# Side-chain changes in a minibinder against a DUF2867 protein

Our target was the DUF2867 domain-containing protein from Bacteroidota.

Target sequence: MNLKVNKVNVDKAFLANKYLPANYADAFECIAPISNHVTPDHLQVAFWGSEKSWIKALFKLRNMLVKPFGLKTSKKESTVSIAMCIEKGTSHHIASVSDRSPNETILLLDDRHLKAYISISIAEAEDDLKRVTVCTIVHFHNWFGYLYFYSIDLFHSIVVRSMLKRSIRANLQKSYNHFPIL

Starting binder sequence: MRRADPAKLTPEEQAEGIRLARRKNEAFDALGIPESDYNPEKMRRYAAALRAYERRIEELLAQ

Folding the sequences together gives this model.
């Protein structure tokens, strides 16, 4: 299934709105037929669990470019680490859960140059569909964080759109052949 | 996580659950996951079948 992702504004109703104003903010939404049993936590885990080689290469390149400047890097087992962070509310490496509601989960990625809040929320849409929104909110600790982020801004949009689609697809397939589990 | 016991359902209720699950899976297969063109109508049909299945199963298991 080919999903359509649209760039939108950060809705004032989002829990993530409490981290605004910020140096940078964007949001992308996708409308999809996901189950009522899919939570924002499920979408966060799948969002960061993407293993496509080109996305993996971009993260590796990012880590190589930031390592000399003391920025924290993600580890190769980030899917397990993010899942533990979400499920147990603990910090792991640079990631932690900064806030949660029934409809939204927010991760904080913090290092010495920038702080990024990544929110995934679920809302009802028309025709029994769900609206899934990923918000990225960035506070720069210093001018290098600003320079770094805007130098990769185009890649950020491409990567986030791809990760959102994969998160949704993974959770669509989990619902298949369910009868009854709960 | 809710407790669920399908053994409490009557044979007729189990058959209904199976029919709804089959309709849901057929609509899912029609989406052509993972690789198909964007199709809002197929998405709406799957969403409706999924909600019908989920709603009915929740009703049956809450008895």
């Amino acid at each position: 299934m080919n999903l359509k992702v649209n760039k939108v504004n950060v809705d004032k109703a989002f829990l993530a709105n409490k981290y605004l104003p910020a140096n940078y903010a964007d949001a992308f939404e996708c409308i999809a037929p996901i189950s009522n049993h899919v939570t924002p936590d499920h979408l966060q885990v799948a969002f960061w669990g993407s293993e496509k080689s080109w996305i993996k290469a971009l993260f590796k390149l990012r880590n190589m470019l930031v390592k000399p400047f003391g920025l924290k890097t993600s580890k190769k087992e980030s899917t397990v680490s993010i899942a533990m962070c979400i499920e147990k509310g603990t910090s792991h490496h640079i990631a932690s859960v900064s806030d949660r509601s029934p409809n939204e989960t927010i991760l904080l990625l913090d290092d010495r140059h920038l702080k990024a809040y990544i929110s995934i929320s679920i809302a009802e849409a028309e025709d029994d569909l769900k609206r899934v929104t990923v918000c990225t909110i960035v506070h720069f600790h210093n001018w290098f964080g600003y320079l770094y982020f805007y130098s990769i801004d185009l890649f950020h949009s491409i990567v986030v759109r791809s990760m959102l689609k994969r998160s949704i697809r993974a959770n669509l397939q989990k619902s298949y052949n369910h009868f009854p589990i709960l | 996580m809710r407790r669920a016991d399908p053994a409490k359902l009557t044979p007729e209720e189990q058959a209904e659950g199976i029919r709804l699950a089959r309709r849901k899976n057929e609509a899912f297969d029609a989406l052509g996951i993972p690789e198909s063109d964007y199709n809002p109508e197929k998405m709406r049909r799957y969403a409706a079948a999924l909600r019908a299945y989920e709603r009915r199963i929740e009703e049956l298991l809450a008895q």

Every structure and outcome here was computed with a structural model, so take them as plausible predictions that no experiment has checked.

## Round 1: R51P

We began with R51P, in the binder's second helix, and it ranked worse than the start. Neither sequence could be placed reliably on the target, so contacts offered no explanation. Proline lacks the backbone NH that a helix uses for hydrogen bonding, and it may have disturbed the fold.

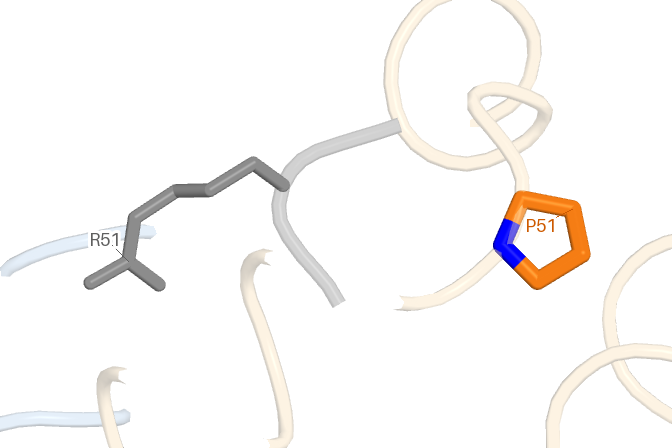
R51P, with the old binder laid onto the new pose and no target residue near enough to draw; close-ups show old side chains in gray, new ones in orange and target residues in blue. Throughout, dashed lines are the polar contacts of just the one model drawn; the description keeps to bonds found in a majority of the models.

## Round 2: A4L

A4L, in the binder's N-terminal loop, ranked far better than the start. The model now settled on a binding position, with the leucine against target H178 and F179. The larger hydrophobic side chain probably gave the loop a foothold on those rings. This variant became the parent sequence.

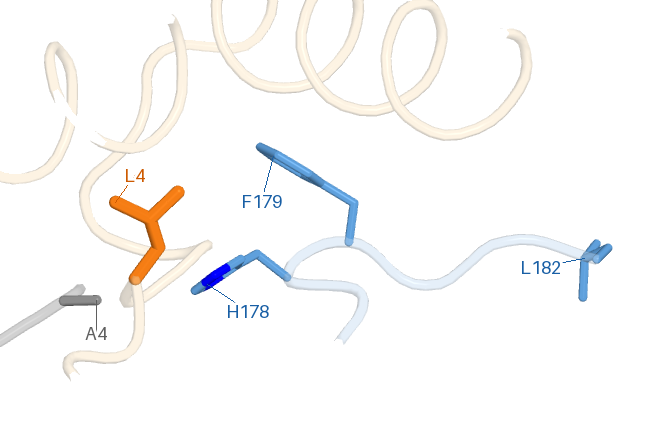
A4L beside target H178, F179 and L182.

## Round 3: I33P

Predicted affinity was higher with I33P, in the loop between the binder's helices. Isoleucine had rested against target M1 and L172, whereas proline made a backbone hydrogen bond with target M1. Next door, binder P34 moved its backbone bond from target M1 to N2 and gained contact with R169. Consecutive prolines may have stiffened the loop in a useful shape, and I33P was carried forward.

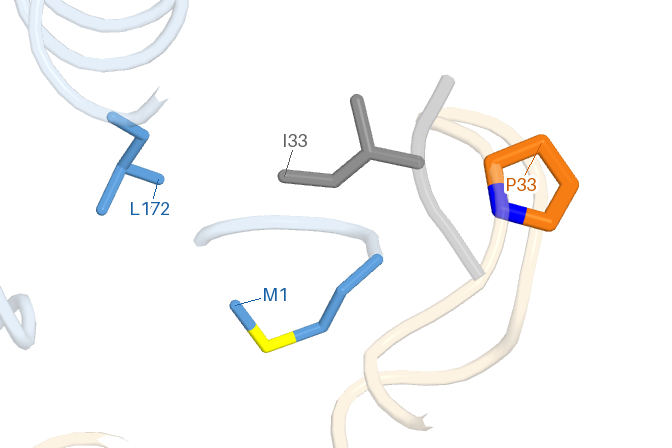
I33P with target M1 and L172.

## Round 4: Y38F

Further along that loop, Y38F ranked worse than the parent sequence. Tyrosine had lain against target L3 and K4, while phenylalanine met N2 and K4. Losing the hydroxyl perhaps reseated the ring less favorably, though no lost hydrogen bond accounted for the drop.

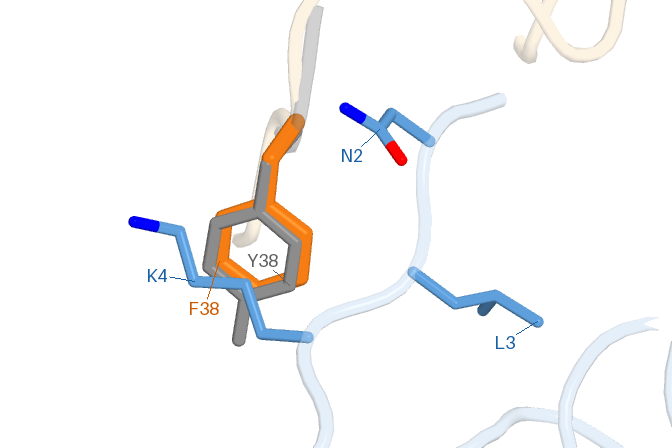
Y38F alongside target N2, L3 and K4.

## Round 5: Q14R

In the binder's first helix, Q14R left predicted affinity about the same. Glutamine had only grazed target F179, and arginine found no lasting partner, so little seemed to depend on this position in this pose. The change was not kept.

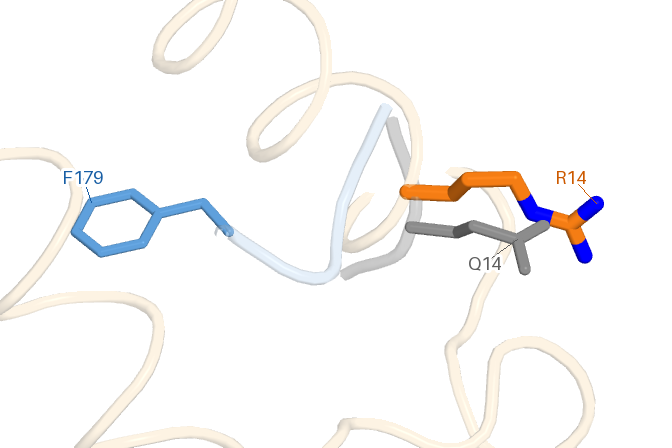
Q14R shown with target F179.

## Round 6: Y53S

Y53S, in the second helix, ranked about level with the parent sequence. Tyrosine had hydrogen-bonded to the backbone of target H178 and packed against H178 and F179; serine merely brushed N177 and F179. Why was there no penalty? Binder P6, L20 and E54 gained contacts with target L182, F179 and N36, respectively, which may have compensated. The parent sequence retained tyrosine.

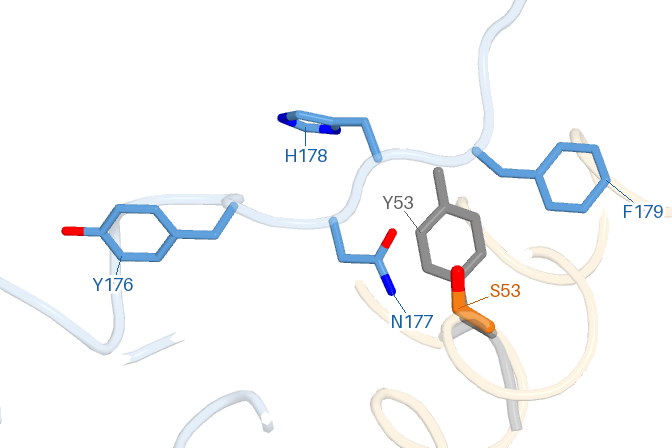
Y53S with target Y176 through F179.

## Round 7: Q14R/A21F

The first-helix pair Q14R/A21F made no real difference to the ranking and was set aside. Arginine again lost the light touch on target F179, while position 21 traded a glancing contact with target L182 for packing on F179. Elsewhere, binder M1 and R3 gained contacts with the target's C-terminal tail, but binder L4 left target F179 and the connecting loop lost hydrogen bonds to target M1 and N2. Gains and losses apparently cancelled.

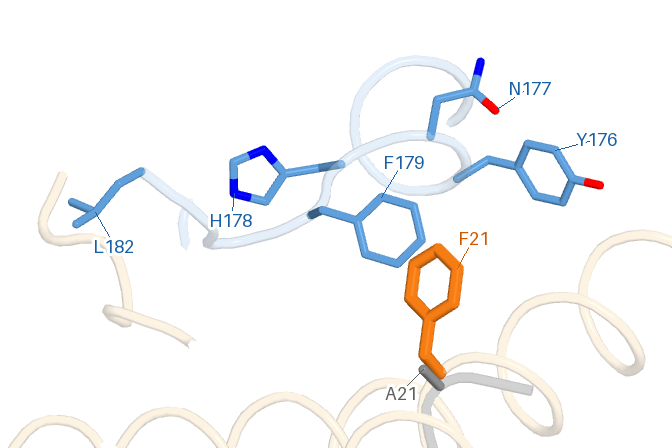
A21F among target Y176 through F179 and L182.

## Round 8: K24L/P33E

With K24L/P33E, predicted affinity was far lower. In the first helix, lysine had just reached target S175, and leucine held no steady contact. In the loop, glutamate preserved the backbone bond to target M1. Such small differences hardly explained the fall. Losing either lysine's amine or proline's rigidity could have mattered, but this round could not separate them.

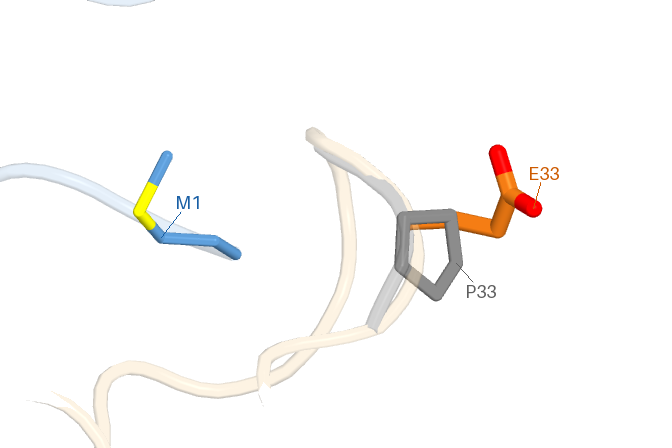
P33E next to target M1.

## Round 9: K24A/P33E

K24A/P33E also ranked far worse than the parent sequence. Glutamate again kept the bond to target M1. In place of lysine's faint contact with target S175, alanine packed against target Y176, as did binder N25, while binder I57 lost target H178. With P33E present again, the blame still could not be assigned to one position.

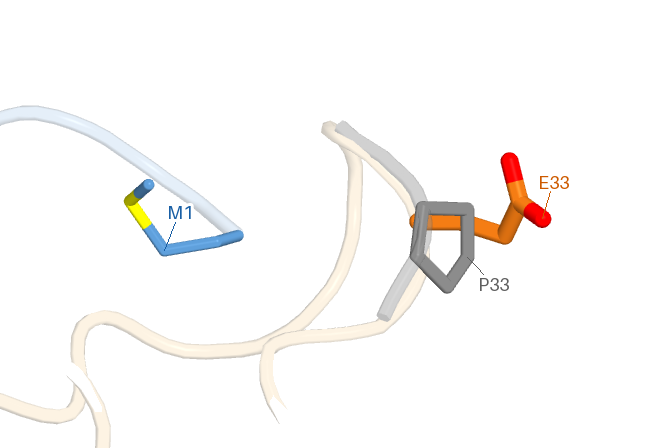
P33E and target M1.

## Round 10: F28Y/A47G

Predicted affinity was essentially unchanged by F28Y/A47G, one change in each helix. Either ring at position 28 sat against target L172 and Q173. Alanine at 47 had nestled against target P33, D128 and L129, whereas glycine only skimmed P33 and D128. New packing of binder M43 on target I31, and binder L50 on target I34, may have offset the missing methyl group. Neither change was kept.

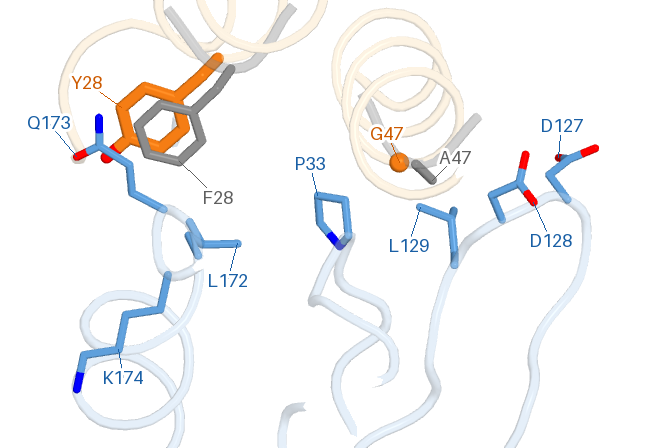
A47G and F28Y with target P33, D127 through L129, and L172 through K174.

## Round 11: A47R

At the same second-helix position, A47R ranked far worse. Alanine had fitted against target P33, D128 and L129, but with arginine the model found no dependable binding position. You might have expected a salt bridge to D128. Since the glycine variant was tolerated, the likelier reading was that a long side chain had no room here.

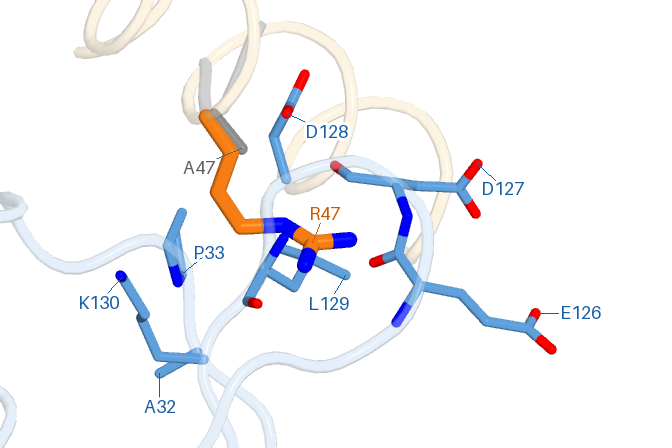
A47R laid onto the earlier design's pose, with target A32, P33 and E126 through K130.

## Round 12: K24V

K24V on its own gave far lower predicted affinity. Valine leaned on target Y176, where lysine had lightly touched S175, and binder E54 gained target N36. However, binder L4, Y38 and I57 lost target F179, L3 and H178, respectively. Replacing this lysine was therefore costly even without P33E, suggesting that its long, charged side chain mattered more than its faint contact implied.

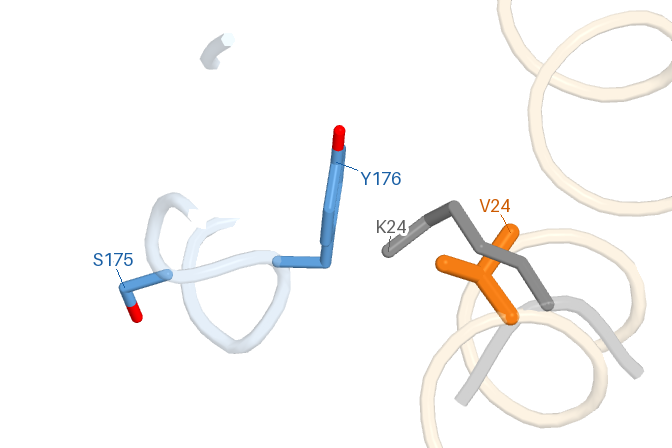
K24V beside target S175 and Y176.

## Round 13: G17V/A21F

G17V/A21F, on neighboring turns of the first helix, ranked better. Glycine and alanine had scarcely reached target F179 and L182, respectively. Now valine packed against target P180 and I181, and phenylalanine against H178, F179 and P180. The pose shifted: binder M1 and R3 gained contacts with the tail, while binder L4 lost target F179, F28 lost Q173, and binder P33 lost its bond to target M1.

The larger side chains plausibly formed a shared hydrophobic surface for the tail. A21F had brought no gain alongside Q14R, which pointed to valine or the combination, but G17V was never tried alone. Both changes entered the parent sequence.

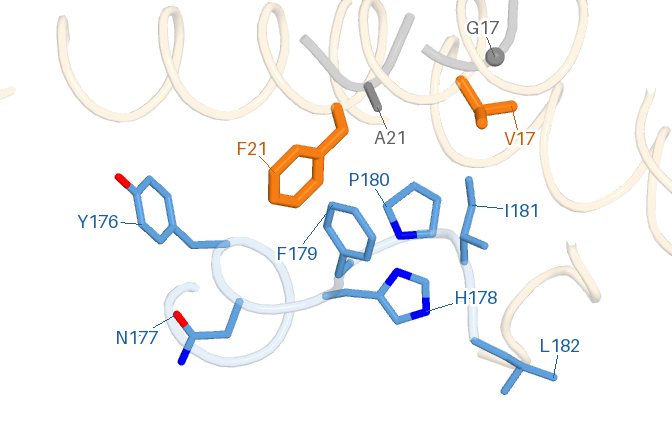
A21F and G17V with target Y176 through L182.

## Round 14: I18D/P34F

Against this new parent sequence, I18D/P34F ranked far worse. In the first helix, isoleucine's packing on target F179 and I181 gave way to a hydrogen bond from aspartate to H178. In the loop, phenylalanine met target R169, as proline had. The pose moved, with binder M1 losing target H178 and R3 losing I181, despite gains elsewhere. A charge beside the hydrophobic tail or a looser loop could have been responsible; neither change was tested separately.

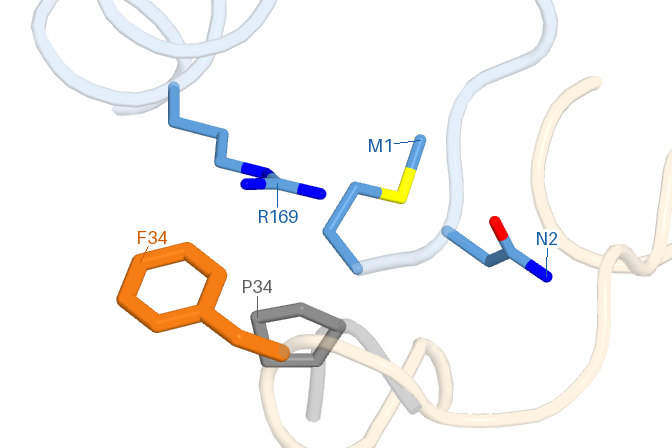
P34F with target M1, N2 and R169.

## Round 15: K24I

Predicted affinity was far lower with K24I. In this parent sequence, the first-helix lysine hydrogen-bonded to the backbone of target S175 and Y176; with isoleucine, the binder could no longer be placed with confidence. Like leucine, alanine and valine, isoleucine has no side-chain donor for those carbonyls, so the missing amine was a plausible common cause.

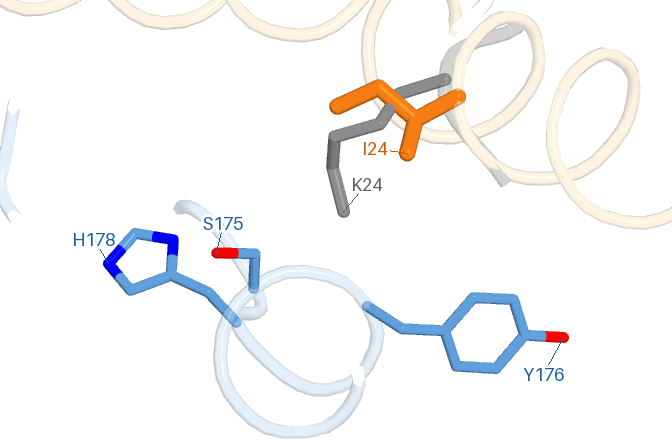
K24I laid onto the earlier design's pose, with target S175, Y176 and H178.

## The overall best and what the target wanted

The best design came from round 13. It carried A4L/G17V/A21F/I33P and ranked far better than the start.

Final sequence: MRRLDPAKLTPEEQAEVIRLFRRKNEAFDALGPPESDYNPEKMRRYAAALRAYERRIEELLAQ

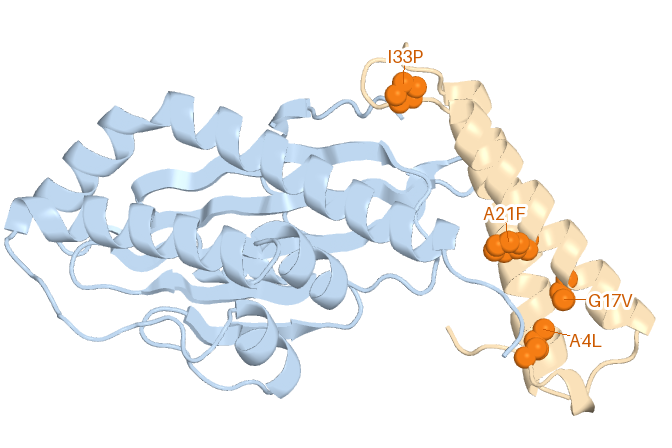
The whole final complex, with the target in pale blue, the binder in pale orange and side chains that differ from the start as orange spheres.

So what did the predictions favor? First, they favored hydrophobic side chains along the target's tail, H178 through L182. Binder V17, I18 and F21 supplied that surface, while R3 and L4 hydrogen-bonded to the tail's backbone. Leucine at position 4 gave the one large gain, although its contacts changed along the way.

Second, they favored polar groups facing target S175 and Y176, supplied by binder K24, N25 and D29, with an aromatic ring at 28 beside target L172. Of those polar positions only 24 was varied, and every variant lacking its lysine ranked far worse. Near the target's N-terminus, the model preferred proline at binder position 33 and tyrosine at 38.

Third, they favored a small residue at binder position 47, facing target P33 and D128, and arginine over proline at 51, where the final design hydrogen-bonded to the backbone of target I34 and D128. Binder positions 14 and 53 were forgiving, at least in the earlier pose.

The predictions argued against a nonpolar residue at 24, a bulky charged one at 47 and proline at 51. They also disfavored aspartate at 18 with phenylalanine at 34, though only the pair was tested.